# Fitting a helical minibinder to an Acidobacteriota protein

The surface this binder covers is built from strands, loops and the end of a helix, with hydrophobic and charged side chains lying close together. It belongs to a dinitrogenase iron-molybdenum cofactor biosynthesis domain-containing protein from unclassified Acidobacteriota, and the sequence shown may be just one domain of it. Nothing here has been made or tested: all structures and binding effects are predictions.

Target sequence: MMLKIAVPTVGGSFSAHFGGADRFAFFEVDDQTRRIVSSTSAAPPPHEQGSFPTWLKEQGCHVILAGGMGPRAVAMLEGFGIRAVVGIAGDRPEAVVQDFLEDRLSASGEPCHDHGAHGCGQHGA

Starting binder: SEEEEELEELRLQLFILTIMLRNMIRGARAGRGFDRRRFRRLMRDYRRIAREFRRKLREFRRNNQ

Predicted structure:
Amino acid sequence: MMLKIAVPTVGGSFSAHFGGADRFAFFEVDDQTRRIVSSTSAAPPPHEQGSFPTWLKEQGCHVILAGGMGPRAVAMLEGFGIRAVVGIAGDRPEAVVQDFLEDRLSASGEPCHDHGAHGCGQHGA
Amino acid sequence: SEEEEELEELRLQLFILTIMLRNMIRGARAGRGFDRRRFRRLMRDYRRIAREFRRKLREFRRNNQ
Repeated sequence: MMLKIAVPTVGGSFSAHFGGADRFAFFEVDDQTRRIVSSTSAAPPPHEQGSFPTWLKEQGCHVILAGGMGPRAVAMLEGFGIRAVVGIAGDRPEAVVQDFLEDRLSASGEPCHDHGAHGCGQHGA
Repeated sequence: SEEEEELEELRLQLFILTIMLRNMIRGARAGRGFDRRRFRRLMRDYRRIAREFRRKLREFRRNNQ
């Protein structure tokens, strides 16, 4: 059984925002060797409330890696049995997956609030 | 077999949870914040799945004597 990891992308690059993805990359991983053995990508349905988590359940992935993701989306994915890992920074989807597997994940460059960082200070809670 | 598939699924879940928990700890040490509720939930899942894995592993070993 292969570990299946999904990553949101925009223009082929890792997307900082789960809901802004134009495609998702899916990586099948041999967990004993920690090697990616295959990858595919697919376009999600139009972005509506709950559409991405429901569609990802149908894709059969075990883990989603993302930069930003709303708490409702996280709750939906976890309710479907899909682990959500958030707060990730990166550019190449394959490299992000490899960093996850090797415990080398980078934080996203900016914890995002809905209106950017202006007026919020650096991490305005 | 179904027994082997069940063991493999549990092993994959433990593998995923281990990486997630380590990344949360590393993030906290790097000052990226720490979601206590999420950490406790993941630890609870890990303990439950580890117990189930050990139980099924004992059953598998018994069935293959």

The 65-residue binder has two helices joined by a loop. Each design makes substitutions in the working design, the best one so far, and is compared with it.

## L12E

Q: What happens when Leu12, in the binder's first helix, becomes glutamate?

A: The predicted effect is strongly negative. Leu12 rests against the target's Met1 and Asp31, whereas with glutamate no reliable bound arrangement emerges. Losing hydrophobic packing and placing a negative charge near Asp31 probably both hurt. The starting binder remains the working design.

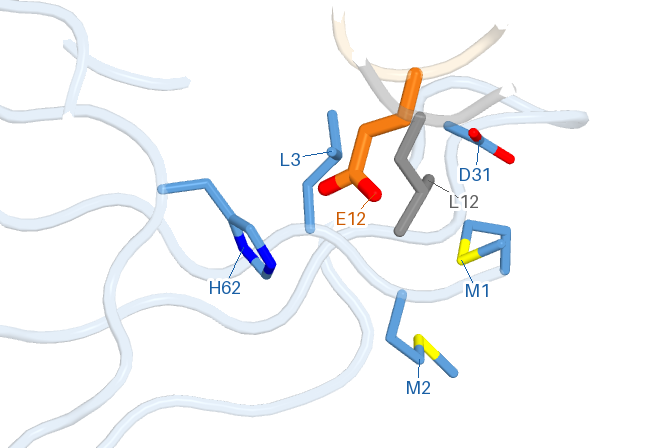
L12E near the target's Met1, Leu3, Asp31 and His62, with the old side chain gray, the new one orange and target residues blue. Dashes in these pictures mark polar contacts in a single prediction; the discussion ignores those that don't recur across predictions.

## R11Y and Q13K

Q: How does the binder fare with tyrosine and lysine on either side of Leu12?

A: The pair is predicted to impair binding and is dropped. Position 11 trades glancing contact with the target's Asp31 and Gln32 for a brush with Arg34, and position 13 loses its light touch on Arg83. The binder shifts, taking its Phe15 off the target's Leu3. Neither substitution can be singled out.

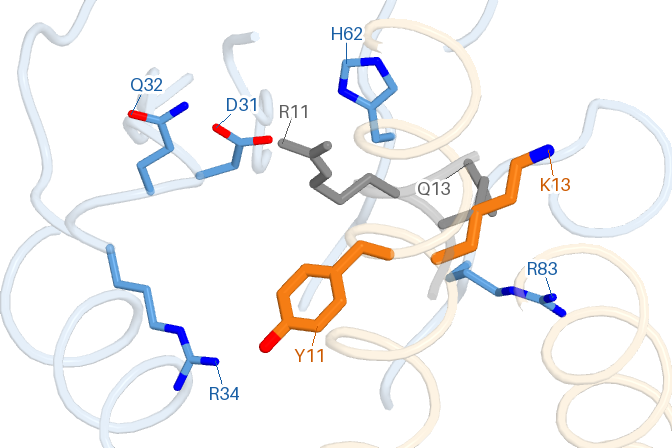
R11Y and Q13K with the target's Asp31, Gln32, Arg34 and Arg83.

## I19L

Q: Does it matter if Ile19, midway along the first helix, becomes its isomer leucine?

A: Yes, I19L is predicted to improve binding. Isoleucine packs against the target's Phe100, while leucine also reaches Leu101, a contact the binder's Phe15 gives up. The binder's Leu12 gains the target's Leu3 and His62, and Ile16 also meets His62. Branching farther from the backbone may let the helix settle more snugly. This becomes the working design.

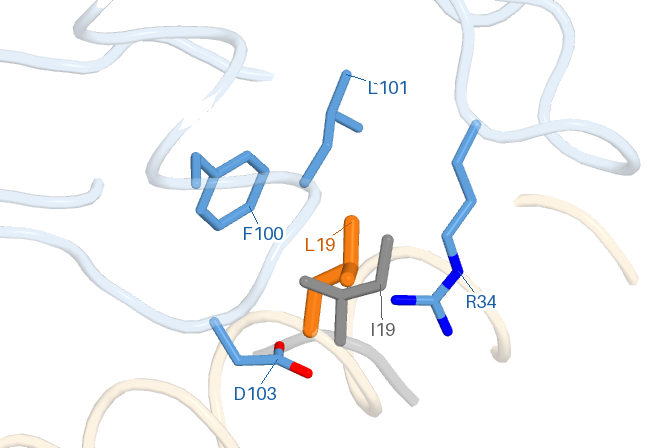
I19L beside the target's Phe100 and Leu101.

## E8A and N23Y

Q: What comes of alanine at position 8 and tyrosine at 23, both in the first helix?

A: The predicted effect is positive, and both are carried forward. Ala8 only grazes the target's Met1 but removes a negative charge near Asp31. Asn23 hydrogen-bonds to the target backbone at Phe100, Arg104 and Leu105; tyrosine instead lies against Val85, Ile88 and Phe100, a hydrophobic patch suited to a ring. The binder shifts, its Arg26 gaining a salt bridge to the target's Asp99 as its loop lets go of Leu105 and Ala107. The gain belongs to the pair.

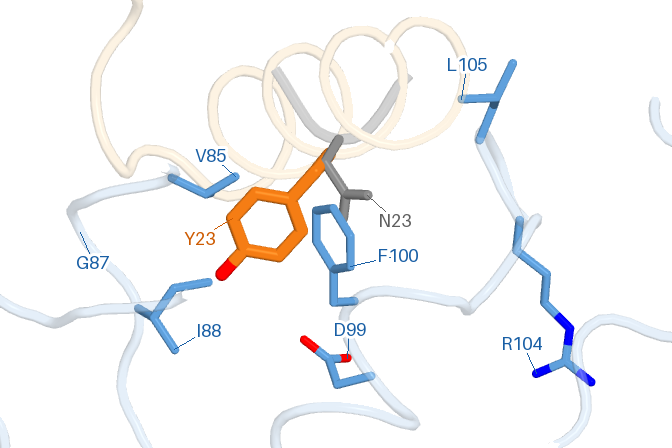
N23Y among the target's Val85, Ile88, Phe100 and Leu105.

## E9K and M43A

Q: What if the first helix takes lysine at 9 and the second takes alanine at 43?

A: Predicted binding is about the same, so neither is kept. Lys9 leans on the target's Met1, which glutamate only brushes, and position 43 has no lasting target contact either way.

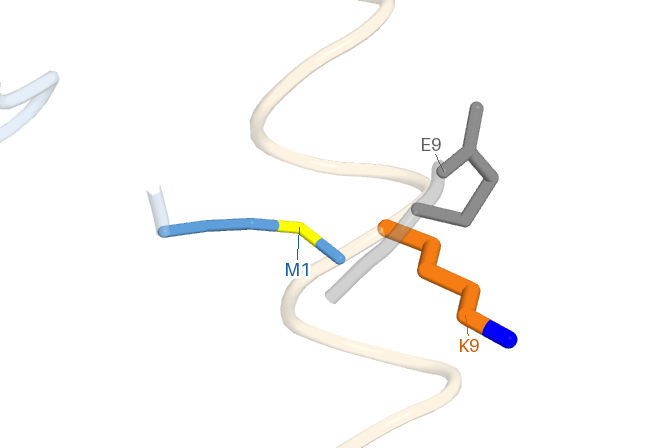
E9K next to the target's Met1.

## G27N

Q: Does replacing Gly27, late in the first helix, with asparagine make a difference?

A: The predicted effect is neutral, and glycine stays. Neither residue engages the target. Elsewhere, the binder's Arg26 gains a hydrogen bond to the backbone of the target's Phe100, while the binder's Met20 loses contact with that residue.

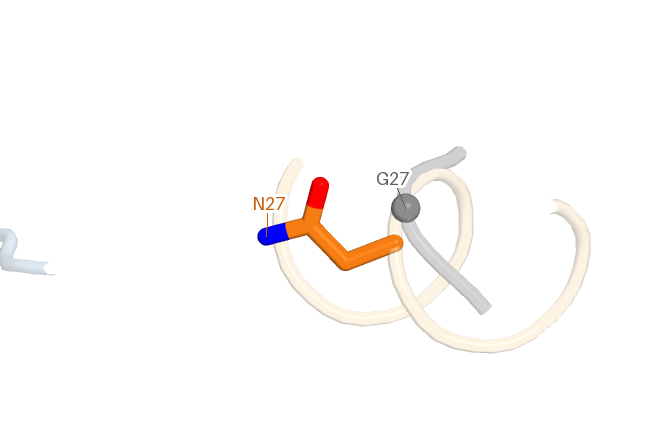
G27N, with no target residue near enough to draw.

## E3Q and G27N

Q: And if G27N comes with glutamine at position 3, near the binder's N-terminus?

A: Binding is predicted to stay much as it is. Neither position holds on to the target before or after, which probably explains the indifference. The working design stands.

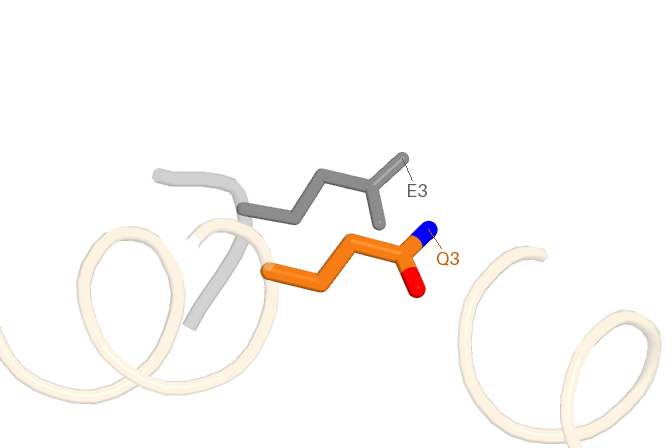
E3Q, with no target residue within drawing range.

## A8E and M20V

Q: What follows from restoring glutamate at 8 while changing Met20, in the first helix, to valine?

A: Together they are predicted to impair binding, and both are set aside. Glu8, like alanine, just skims the target's Met1. Met20 spans the target's Arg83, Val85 and Phe100, but valine reaches only Val85. The binder moves, and its Tyr23 leaves Phe100.

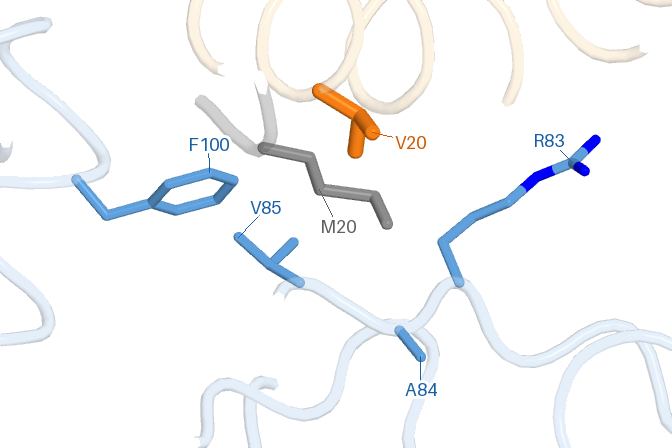
M20V facing the target's Arg83, Val85 and Phe100.

## M20V

Q: What does M20V do by itself?

A: Its predicted effect is negative, so it suffices for a loss without A8E. Valine again touches only Val85. As the binder shifts, its Tyr23 slips off the target's Phe100 and its Arg26 parts from Asp99. A short, branched side chain seems unable to fill methionine's space, and Met20 is retained.

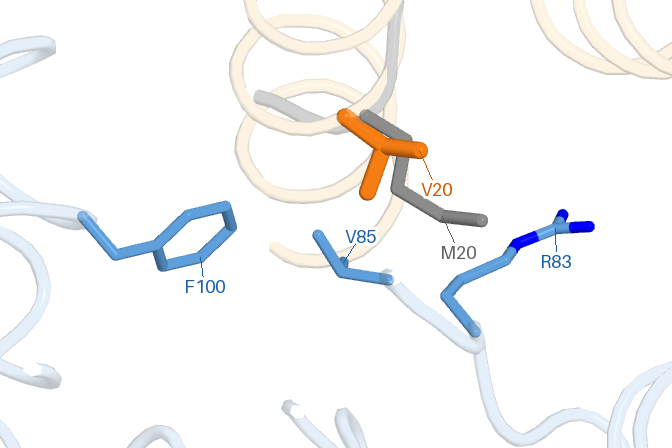
M20V with the target's Arg83, Val85 and Phe100, the old binder superimposed on the new pose.

## Q13V

Q: How does valine do in place of the binder's Gln13?

A: No real change in binding is predicted. Glutamine only grazes the target's Arg83, and valine finds no steady partner, suggesting that the contact is worth little. The substitution is not adopted.

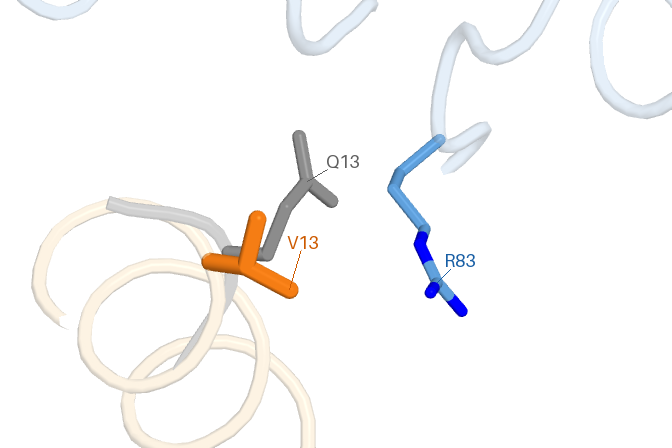
Q13V near the target's Arg83.

## L12I and R38F

Q: What about isoleucine at 12, paired with phenylalanine at 38 in the second helix?

A: The predicted effect is neutral, and the working design stays. Ile12 keeps leucine's contacts with the target's Met1, Leu3, Asp31 and His62, consistent with a site that accepts similar hydrophobic shapes. Arg38 skims the target's Ala84, and phenylalanine only skims Ala84 and Glu78.

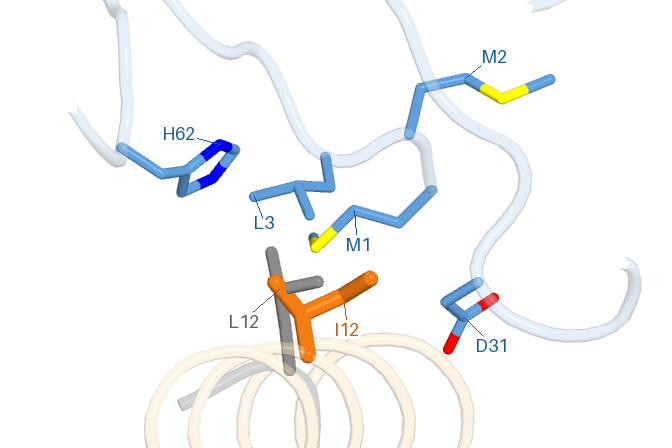
L12I among the target's Met1, Leu3, Asp31 and His62.

## E9M

Q: Does methionine in place of the binder's Glu9 alter the prediction?

A: Predicted binding hardly moves, so glutamate remains. Met9 packs against the target's Met1 and His62, going beyond glutamate's light touch on Met1. However, the binder shifts and its Ile16 loses His62, so the changes may cancel.

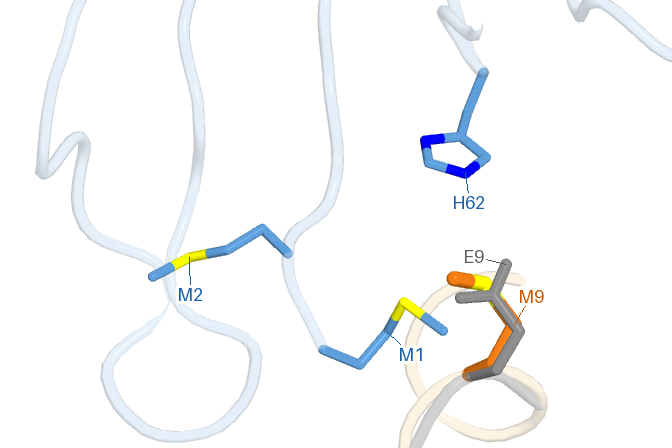
E9M with the target's Met1 and His62, the old binder overlaid on the new pose.

## R38I

Q: What happens with isoleucine at position 38 of the second helix?

A: R38I is predicted to leave binding about level and is not kept. Arginine's faint contact with the target's Ala84 disappears, and isoleucine makes none in return. This position appears peripheral in the working design.

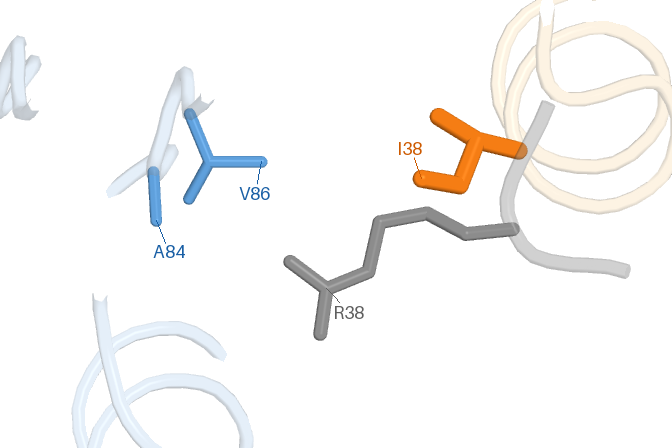
R38I near the target's Ala84 and Val86.

## R26K

Q: How does lysine compare with Arg26, late in the first helix?

A: Lysine is predicted to impair binding. It keeps the salt bridge and backbone hydrogen bond to the target's Asp99, but loses arginine's hydrogen bond to the Glu102 backbone and its packing against Glu102, Arg104 and Leu105. Arginine's broad, flat guanidinium group apparently offers more than charge, and it stays.

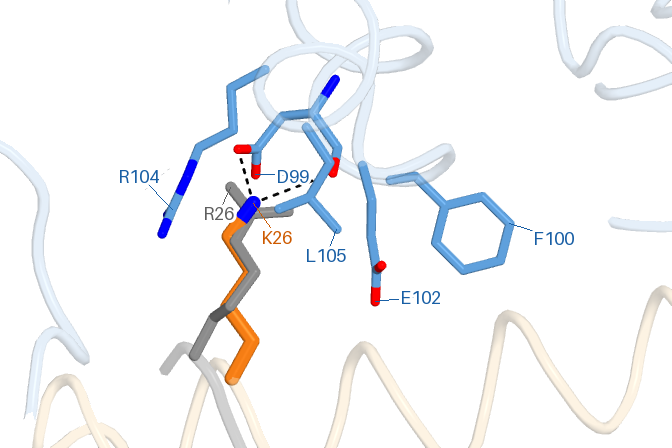
R26K beside the target's Asp99, Glu102, Arg104 and Leu105.

## L17W

Q: What results when Leu17, in the first helix, becomes tryptophan?

A: The predicted effect is large and negative, so leucine is retained. Leu17 lies against the target's Arg83, whereas tryptophan makes no stable target contact. The binder shifts, and its Arg26 loses the hydrogen bond to the target's Asp99 backbone. The bulky ring may not fit where leucine does.

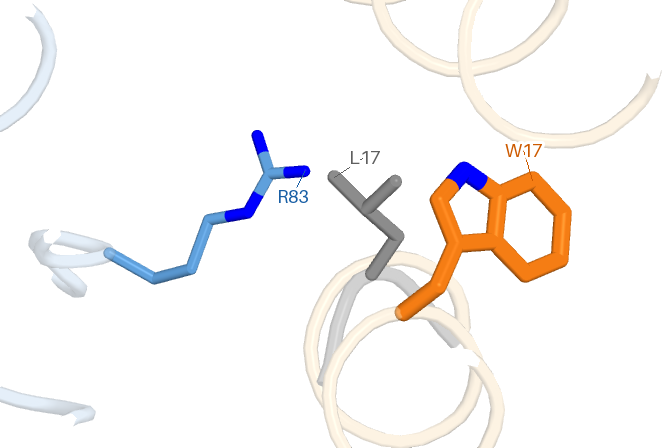
L17W near the target's Arg83.

## R22E and I49Q

Q: What if the charge at 22 in the first helix is reversed, and Ile49 in the second becomes glutamine?

A: Little difference in binding is predicted, and neither is adopted. Arg22 forms a salt bridge with the target's Asp103 but sits near the positive Arg34. Glutamate pairs with Arg34 but sits near the negative Glu102, so either charge meets both attraction and repulsion. Position 49 brushes the target's Arg83 in both forms.

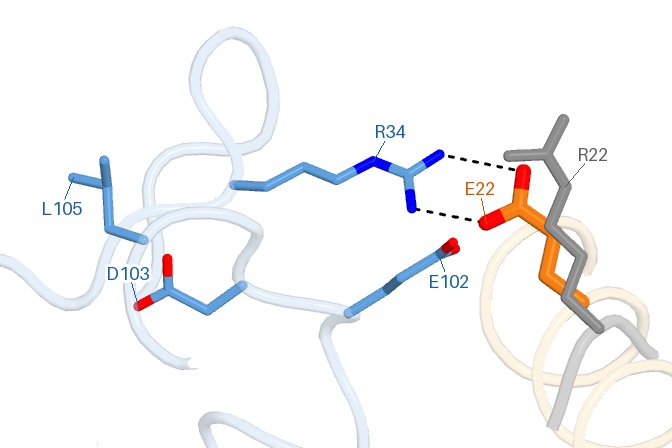
R22E among the target's Arg34, Glu102 and Asp103.

## L19I and Y23N

Q: How does the working design respond when positions 19 and 23 return to their starting residues?

A: This is predicted to impair binding severely, and it is discarded. Ile19 still touches the target's Phe100 and Leu101. Asn23 abandons the Val85 and Ile88 patch, hydrogen-bonding to the backbone of Phe100 and Leu105 instead. The binder shifts, and its Arg26 loses the target's Asp99. The larger contact changes are at 23, though both positions differ.

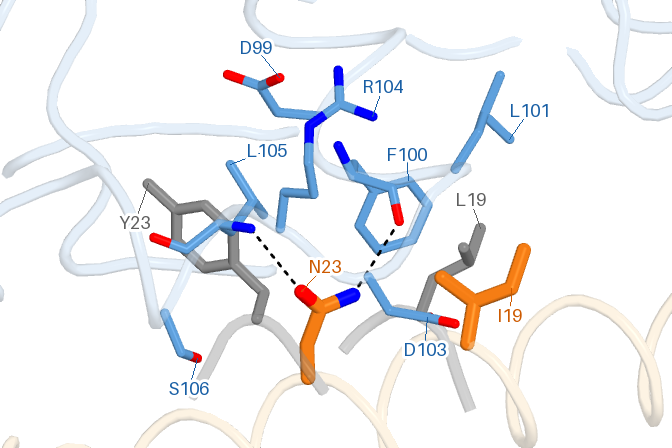
Y23N and L19I with the target's Asp99, Phe100, Leu101 and Leu105.

## L19I and R22Q

Q: What if L19I comes instead with glutamine at 22?

A: The predicted effect is neutral, leaving the working design in place. Ile19 keeps the target's Phe100 and Leu101. Gln22 gives up the Asp103 salt bridge but replaces repulsion from Arg34 with a hydrogen bond. Tolerance of L19I here suggests that losing Tyr23 drives the previous design's decline, unless R22Q is masking a cost.

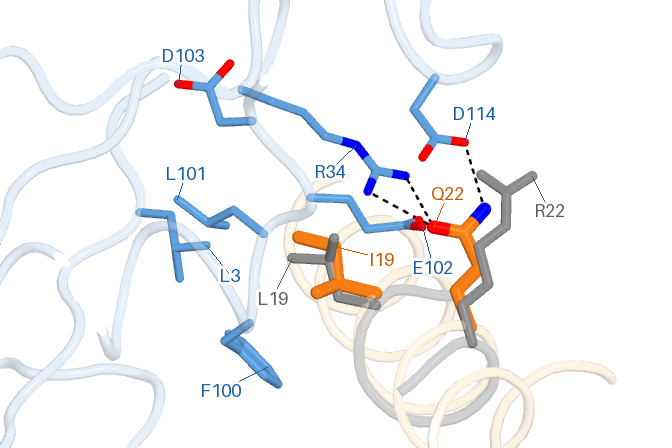
R22Q and L19I with the target's Arg34, Phe100, Leu101 and Asp103.

## A8K

Q: Does lysine at the binder's position 8 change anything?

A: Binding is predicted to be essentially unchanged, and alanine stays. Both residues merely graze the target's Met1, and the added charge finds no partner.

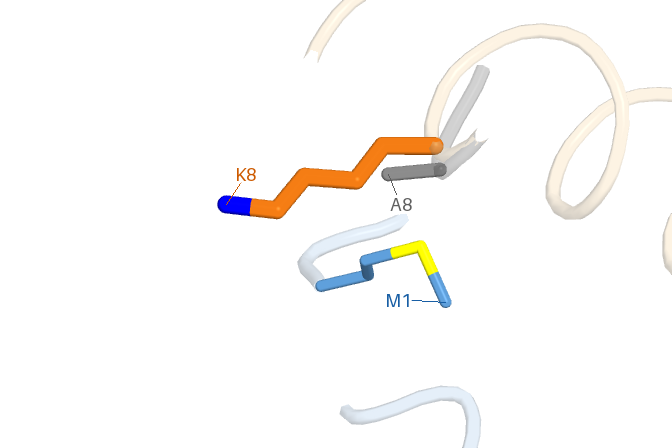
A8K next to the target's Met1.

## What this target wants

The best design overall carries E8A, I19L and N23Y. It is predicted to bind far better than the starting binder, with a confidently modelled interface.

Final binder: SEEEEELAELRLQLFILTLMLRYMIRGARAGRGFDRRRFRRLMRDYRRIAREFRRKLREFRRNNQ

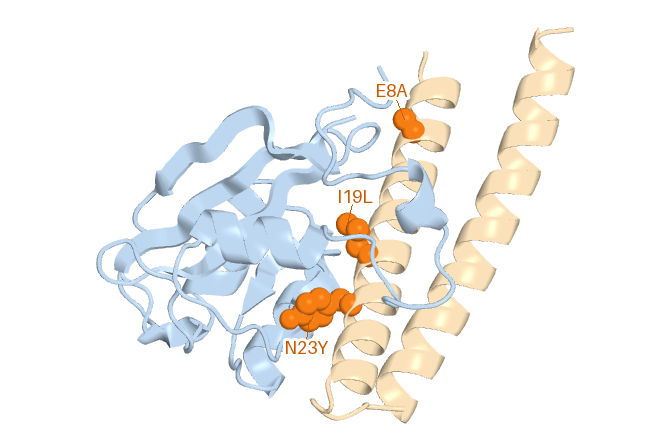
The final complex, with the target pale blue, the binder pale orange and the side chains that differ from the start as orange spheres.

The predictions favor a hydrophobic stripe along the binder's first helix. Leucine or isoleucine at 12 covers the target's Met1, Leu3 and His62, and a medium-sized hydrophobic residue at 17 meets Arg83. Position 19 suits leucine against Phe100 and Leu101, although isoleucine is tolerated alongside Gln22. A long side chain at 20 spans Arg83, Val85 and Phe100, and the best design lays Tyr23 over Val85, Ile88 and Phe100. The binder's Phe15 and Ile16 complete the stripe, but are never varied.

Among polar residues, the predictions favor arginine at 26, gripping the target from Asp99 to Leu105. The second helix adds an untested salt bridge from Asp45 to the target's Arg83. Binder positions 3, 8, 9, 22, 27, 38, 43 and 49 appear forgiving, as does valine at 13.

The changes predicted to weaken binding, and so to avoid, are a negative charge at 12, a bulky ring at 17, valine at 20, lysine at 26, and the pairs R11Y with Q13K and L19I with Y23N.